# Substitutions in a minibinder for a Nocardiaceae dehydratase

The target is a dehydratase from Nocardiaceae: MTDTAPTPDLAEFPLRRRGAYFEKFETGKVFPHHWGRSITTADNVLFSTALAHWSPLYLNAEYARAHGHKDSQLNPFLVLCTVVGLSVEDLSESAGPFLGIEECVFERPVYPGDTVRTESVVLDSRPSASRPGYGIVTWRTTAFDQNDEVILRFVRKNLLAGQKLL

The starting minibinder: GDIEIKLTLKLNPDFLPDGKKSKEVTVVIRYNDDTGRFSIEATAVTTDDDGDEDVEEVEIDFVATPDNFDSTALLLALQIMKLFFN

This is the structural model for those sequences.
């Protein structure tokens, strides 16, 4: 048996990846990222257990309630990973290396059943001095719950190819 | 050339079990795309309610295969972070 899957037209691919070069990310541009998602107890238990992150705040509802929470708290790293994942759909078209997350502030606890939405704003986009043909894009991502209250914010950076490398 | 990924975050008492005032985590992952070498350095500083600090540090250095380096690097970074949150 041979693999006969058709090869896409390459000329169409570069045009469809308009976010692949850093010059498209102008300072101040806002990306109200795609539909959010609700995060459940099942997500929380799976994530926390898989990482052996045994904090009683995330896995023991009686402990969490004794400490002023209405339910076991969602693991803050699960929330962070969810927020990053929601933003990647808009930013994955940039096709550049992820350089990190800084200034990460967890503003409020999140609980099972809460719905998270995110948006990002470009803080800076400039050519890289150390990697000719590339730029560094910096943006702030802010996550909101279903009541439009901020739950998490951070600054992220990506190294992105410039238009000339296409 | 080296690619550096840096993660910094701070957790306040709302996110920590009893007796902990704050936790600060820094993880630096370096990847050399010429050699496939990963270097991971992680530091977690936990301050308790009495002001005493507990510092945990981890350093890992290895060479990943080209077939799995992106997902392996992410999973290893998450697993290192769990050492600082348990």

All structures here, and all verdicts on whether binding grows, fades or holds, come from computation rather than measurement.

## Valine in place of Ile3

What does valine do in place of Ile3, early in the binder's first strand?

It is predicted to leave binding about the same, so the starting design remains the parent sequence. Ile3 only grazes target Pro97, Leu99 and Arg131, which may be why losing a carbon matters little. The variant's placement on the target is uncertain.

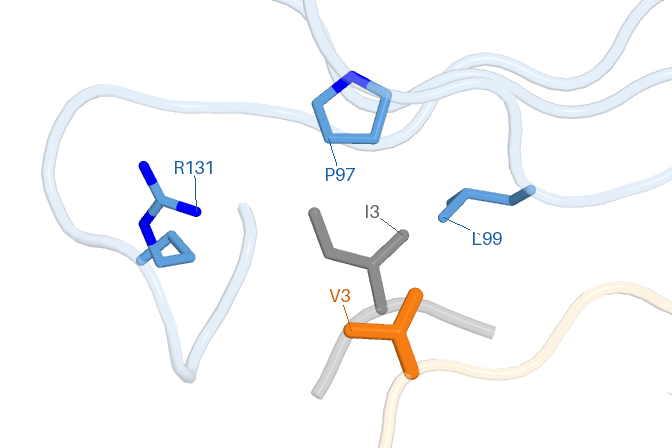
Valine (orange) in place of Ile3 (gray), with target Pro97, Leu99 and Arg131 (blue). Dashes in these pictures mark polar contacts in a single prediction; some don't hold up in repeat predictions, and the text doesn't count them.

## Serine in place of Asp18, isoleucine in place of Phe85

How does the binder fare with two loop substitutions, serine in place of Asp18 and isoleucine in place of Phe85?

Predicted binding hardly moves, and neither is kept. In the parent sequence, Asp18 hydrogen-bonds to target Tyr63 and His67, while Phe85 rests against target His53 and Phe77. The variant cannot be placed reliably, and the two effects cannot be separated.

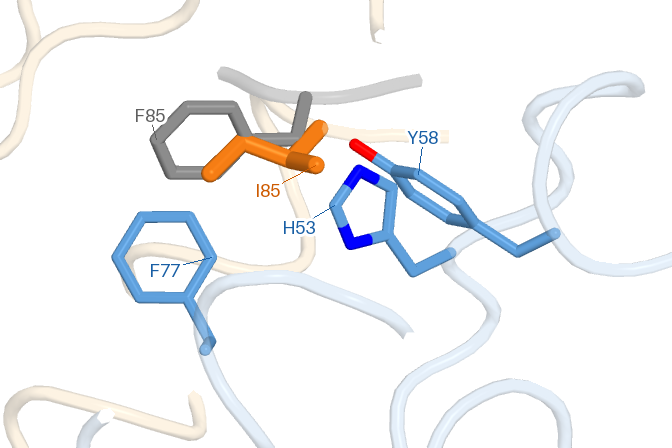
Isoleucine in place of Phe85, overlaid on the parent's pose, with target His53, Tyr58 and Phe77.

## Leucine in place of Ile5

What comes of leucine in place of Ile5, in the binder's first strand?

This substitution is predicted to weaken binding and is dropped. Ile5 lies against target Phe98 and Leu99, while leucine's contacts are unresolved. The two side chains are the same size, so isoleucine's branching near the backbone may fit better.

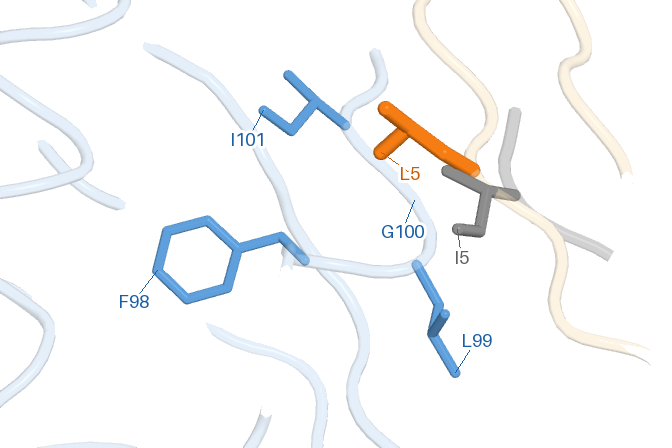
Leucine in place of Ile5, with target Phe98, Leu99, Gly100 and Ile101.

## Phenylalanine in place of Leu7

How does the same strand respond to phenylalanine in place of Leu7?

The substitution is predicted to strengthen binding, and Phe7 joins the parent sequence. Leucine meets target Ile101, whereas the ring also reaches target Phe98, probably burying more hydrophobic surface. In the binder's helix, Gln79 and Lys82 gain hydrogen bonds to the backbone of target Leu51 and Ala52, respectively.

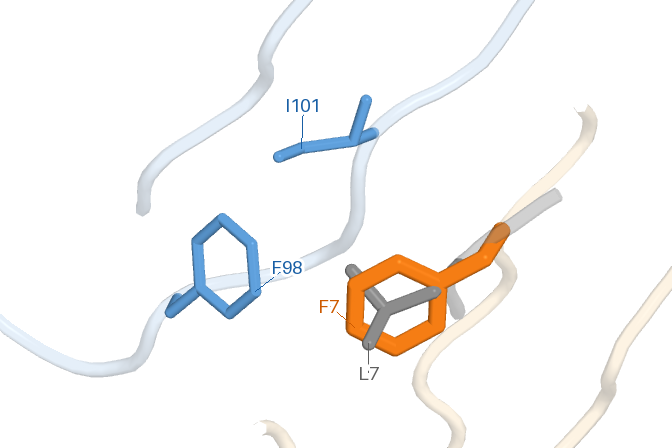
Phenylalanine in place of Leu7, with target Phe98 and Ile101.

## Asparagine in place of Lys10

What about asparagine in place of Lys10, farther along the binder's strand?

It is predicted to destabilize the complex, so lysine stays. The backbone of Lys10 pairs with that of target Cys104 and Phe106. Asparagine is less inclined to form strands and might loosen this pairing, though the variant's model is too uncertain to show it.

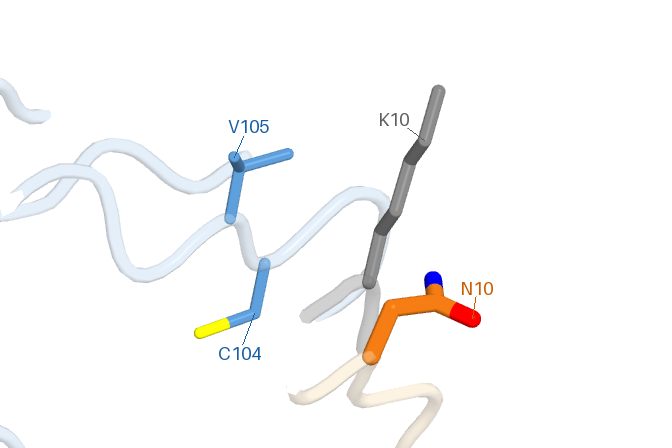
Asparagine in place of Lys10, with target Cys104 and Val105.

## Aspartate in place of Leu9

What happens with aspartate in place of the binder's Leu9?

Binding is predicted to weaken sharply, and the variant is set aside. Leu9 sits against target Cys104 and Phe106. No dependable arrangement emerges for aspartate, but burying a charge on this nonpolar patch is likely to be costly.

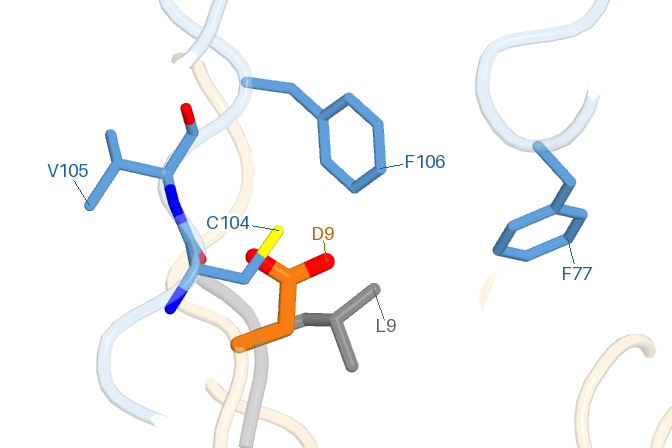
Aspartate in place of Leu9, overlaid on the parent's pose, with target Phe77, Cys104 and Phe106.

## Glycine in place of Phe15, isoleucine in place of Phe85

How do the binder's loops take glycine in place of Phe15 together with isoleucine in place of Phe85?

The pair is predicted to weaken binding and is not adopted. Phe15 nestles among target Pro76, Phe106, Arg108 and Pro109, and binder Phe85 touches target Pro76 and Phe77. Glycine's lack of a side chain is a plausible cause, but the variant's contacts are unclear and neither substitution is isolated.

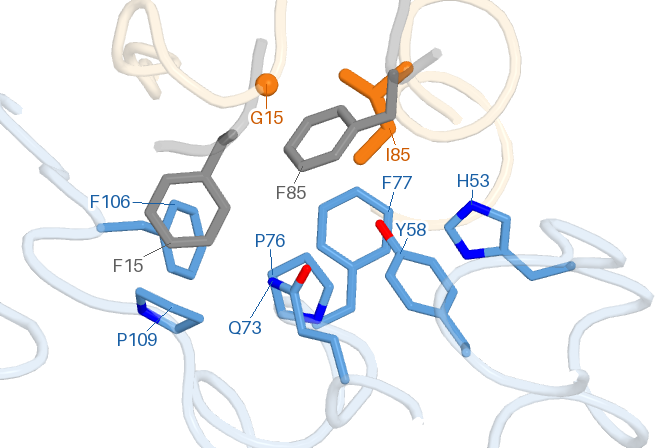
Glycine in place of Phe15 and isoleucine in place of Phe85, with target Pro76, Phe77, Phe106 and Pro109.

## Histidine in place of Asn86

What does histidine do in place of Asn86, at the binder's C-terminus?

The complex is predicted to be about as stable as before, and asparagine is retained. Asn86 only brushes target Ser55 and Leu57, and histidine likewise skims Ser55, suggesting that this side chain contributes little. Binder Phe85 loses contact with target Pro76 at no evident cost.

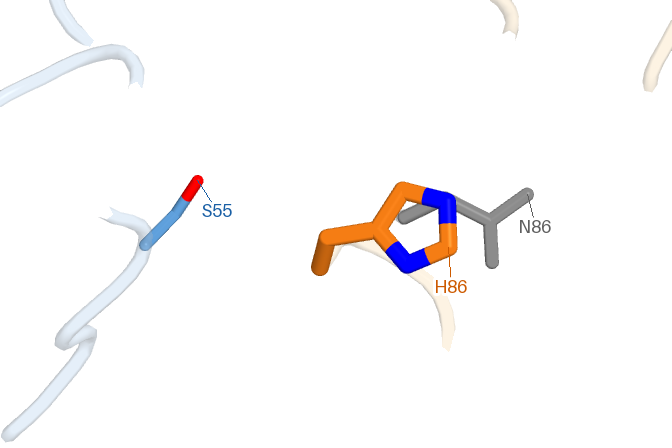
Histidine in place of Asn86, with target Ser55.

## Glutamate in place of Lys6

What follows from glutamate in place of Lys6, in the binder's first strand?

The charge reversal is predicted to destabilize the complex and is discarded. Lys6 pairs with target Ile101 through backbone hydrogen bonding. Repulsion from nearby target Glu102 could explain the result, although the variant's position is in doubt.

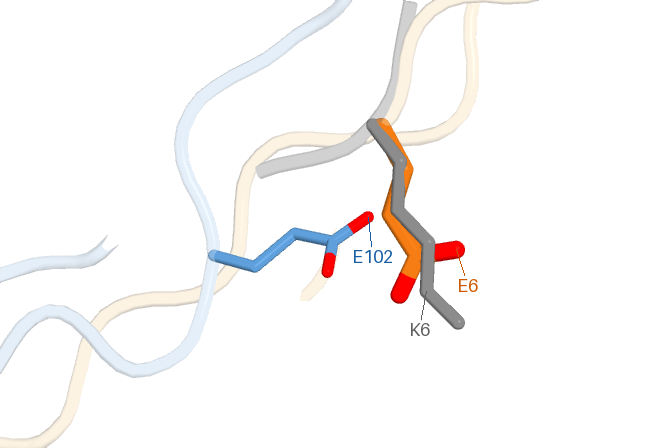
Glutamate in place of Lys6, with target Glu102.

## Proline in place of Leu78

What does proline do in place of Leu78, in the binder's helix?

It is predicted to weaken binding and is dropped. In the parent sequence, Leu78 presses against target Leu51 and Phe77. Proline probably distorts the helix and forfeits that packing, though the variant's placement is unsettled.

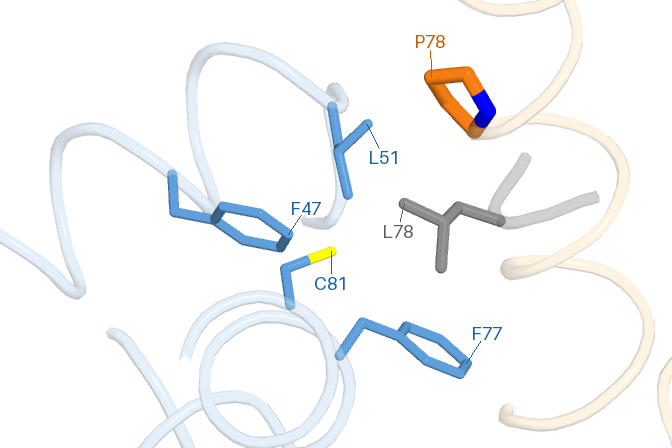
Proline in place of Leu78, overlaid on the parent's pose, with target Phe47, Leu51, Phe77 and Cys81.

## Tyrosine in place of Lys6, phenylalanine in place of Leu11

How does the binder's first strand fare with tyrosine in place of Lys6 and phenylalanine in place of Leu11?

Together they are predicted to strengthen binding greatly, and both enter the parent sequence. Tyr6 keeps the backbone pairing with target Ile101, extends it to Leu99 and leans on Glu102. Where Leu11 meets only target Phe106, Phe11 also reaches Pro76 and Phe77.

Elsewhere, binder Leu78 gains contact with target Cys81, while binder Gln79 loses its hydrogen bond to target Leu51 and binder Phe85 parts from target Pro76. The new rings probably cover the surface more fully, but neither can be credited alone.

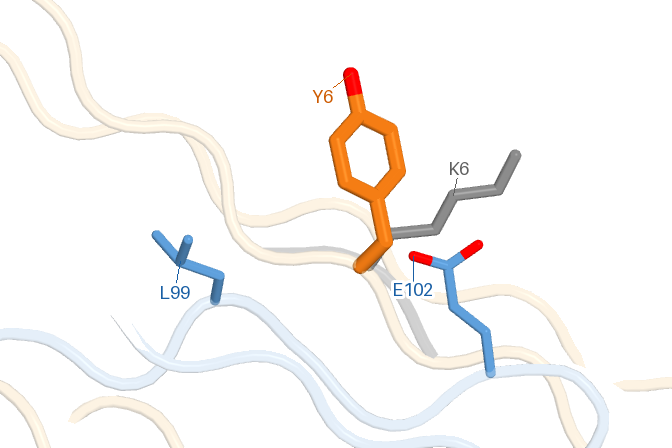
Tyrosine in place of Lys6, with target Leu99 and Glu102.

## Histidine in place of Asn12

What is the effect of histidine in place of Asn12, in the loop after the binder's first strand?

It is predicted to destabilize the complex severely, so asparagine stays. Asn12 lightly touches target Phe106 and Glu107, whereas histidine pairs with the Phe106 backbone and lies against Glu107. Binder Phe11 loses target Pro76, but the contacts do not explain so large a setback.

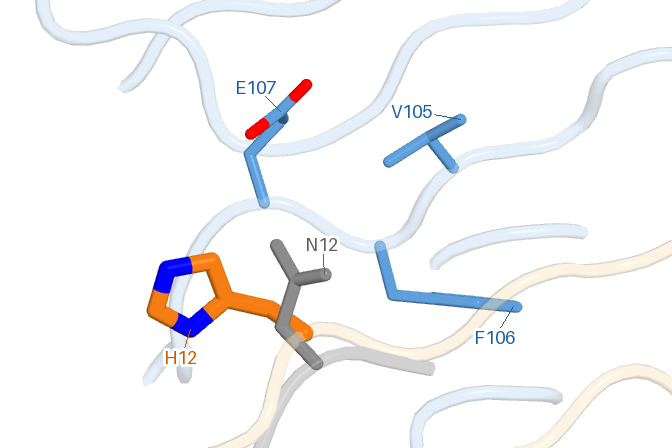
Histidine in place of Asn12, with target Val105, Phe106 and Glu107.

## Valine in place of Asp70

How does the binder's helix respond to valine in place of Asp70?

Predicted binding holds roughly steady, and the parent sequence is unchanged. Valine still touches target Pro97 and Phe98 but lacks aspartate's hydrogen bond to the Phe98 backbone. Binder Ile5 and Tyr6 lose target Leu99, perhaps offset by a new hydrogen bond from binder Asn12 to target Glu107.

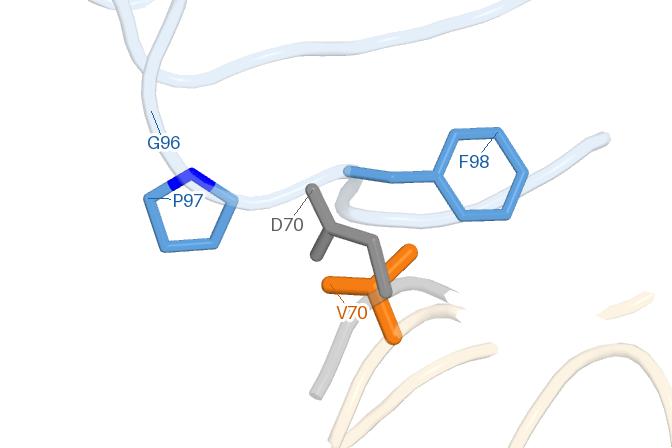
Valine in place of Asp70, with target Gly96, Pro97 and Phe98.

## Aspartate in place of Phe85

What comes of aspartate in place of the binder's Phe85?

It is predicted to weaken binding greatly and is rejected. Aspartate hydrogen-bonds to target His53 but gives up packing against Phe77. Despite new contacts from binder Leu78, Met81 and Phe84, binder Phe11 also loses target Phe77, and binder Asp70 loses some of its contacts. A charge probably suits this hydrophobic spot poorly.

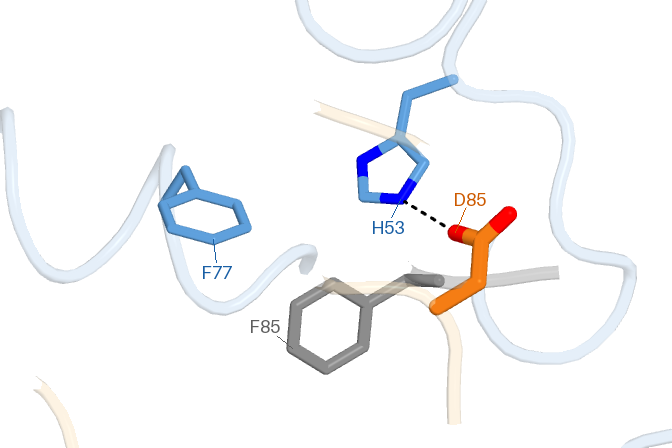
Aspartate in place of Phe85, with target His53 and Phe77.

## Isoleucine in place of Phe85

And isoleucine in place of Phe85, on its own?

This is predicted to stabilize the complex, and Ile85 is carried forward. It preserves contact with target Phe77 while its backbone hydrogen-bonds to target His53, and the backbone of binder Asn86 bonds to target Tyr58. The smaller nonpolar side chain may let the tail settle closer. Its earlier pairings show no gain, possibly because of the accompanying substitutions or different parent sequences.

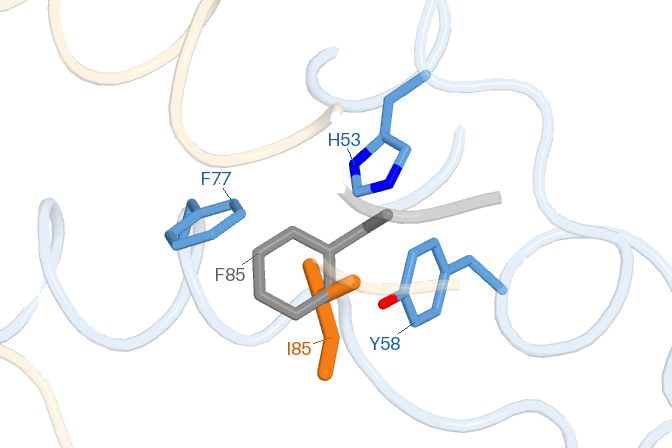
Isoleucine in place of Phe85, with target His53, Tyr58 and Phe77.

## Leucine in place of Phe15

What does leucine do in place of the binder's Phe15?

Little change in binding is predicted, and phenylalanine remains. Leucine loses target Pro76 but keeps Phe106, Arg108 and Pro109, which apparently suffices. The backbone hydrogen bond of binder Asn86 shifts from target Tyr58 to Ser55.

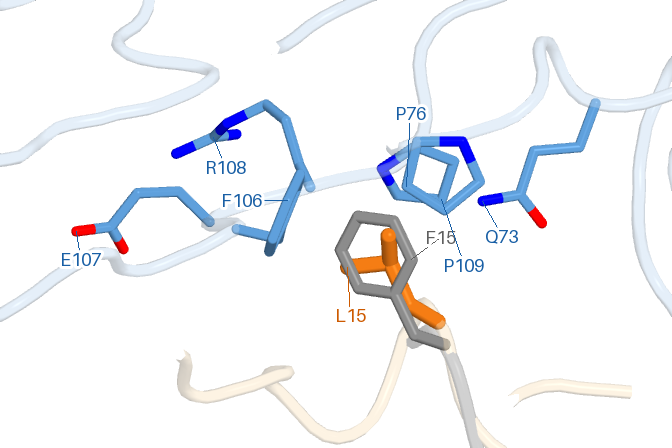
Leucine in place of Phe15, with target Pro76, Phe106, Arg108 and Pro109.

## Histidine in place of Ile85

How does the binder's tail take histidine in place of Ile85?

The substitution is predicted to destabilize the complex markedly and is not kept. Histidine rests on target Ser55, abandoning isoleucine's contacts with His53 and Phe77, and binder Asp70 loses target Pro97 and Phe98. As with aspartate, a polar side chain seems a poor partner for target Phe77.

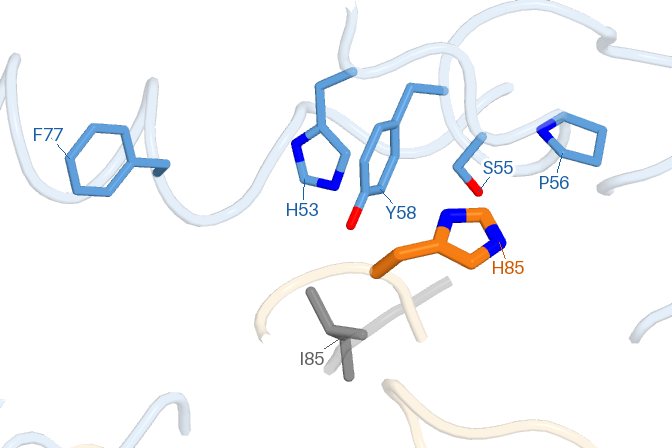
Histidine in place of Ile85, with target His53, Ser55 and Phe77.

## Phenylalanine in place of Ile5

What happens with phenylalanine in place of Ile5, in the binder's first strand?

Binding is predicted to weaken steeply, so isoleucine stays. The ring keeps target Phe98 but trades Leu99 for Gly100. Binder Tyr6 loses target Glu102, binder Phe7 moves from target Phe98 to Leu80, and binder Thr8 loses backbone pairing with target Glu103. Although binder Leu9 gains target Phe77, the extra bulk appears to displace the strand.

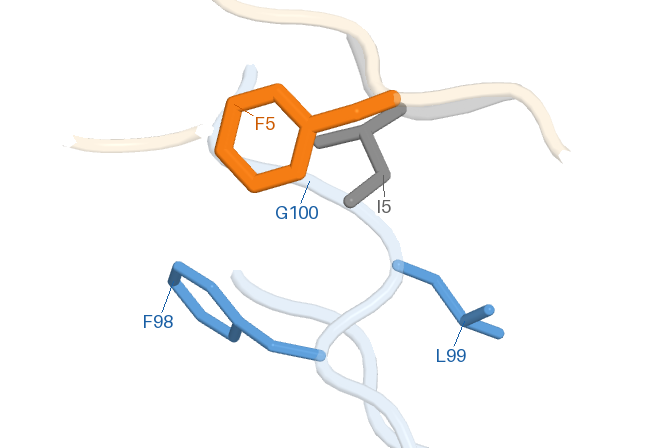
Phenylalanine in place of Ile5, with target Phe98, Leu99 and Gly100.

## What does this target want from a binder?

The best design carries Tyr6, Phe7, Phe11 and Ile85, and is predicted to bind far more strongly than the start, with a confidently modelled interface.

Its sequence: GDIEIYFTLKFNPDFLPDGKKSKEVTVVIRYNDDTGRFSIEATAVTTDDDGDEDVEEVEIDFVATPDNFDSTALLLALQIMKLFIN

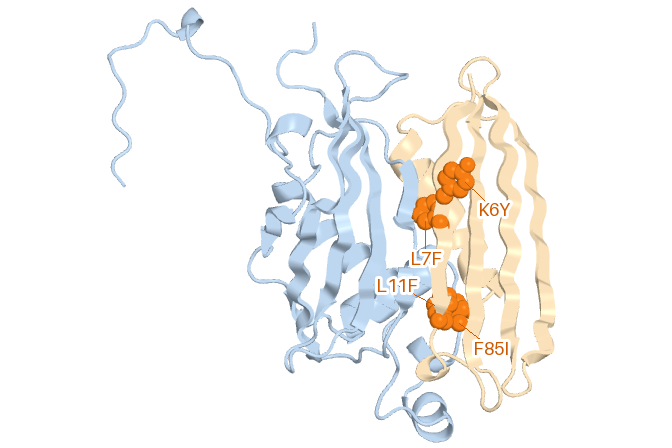
The final complex, with the target pale blue, the binder pale orange and the substituted side chains as orange spheres.

The predictions favor a binder strand that pairs with the target backbone from Ile101 to Phe106 and presents a hydrophobic face. On the binder, Ile5 and Phe7 cover target Phe98, while Leu9 and Phe11 cover target Phe106. Tyr6 and Phe11 are supported only as a pair, and binder position 15 accepts phenylalanine or leucine. Around target Phe77, the predictions favor nonpolar side chains, notably binder Leu78 and Ile85.

They disfavor leucine or phenylalanine at binder position 5, glutamate at 6, aspartate at 9, asparagine at 10, histidine at 12, proline at 78, aspartate or histidine at 85, and probably glycine at 15.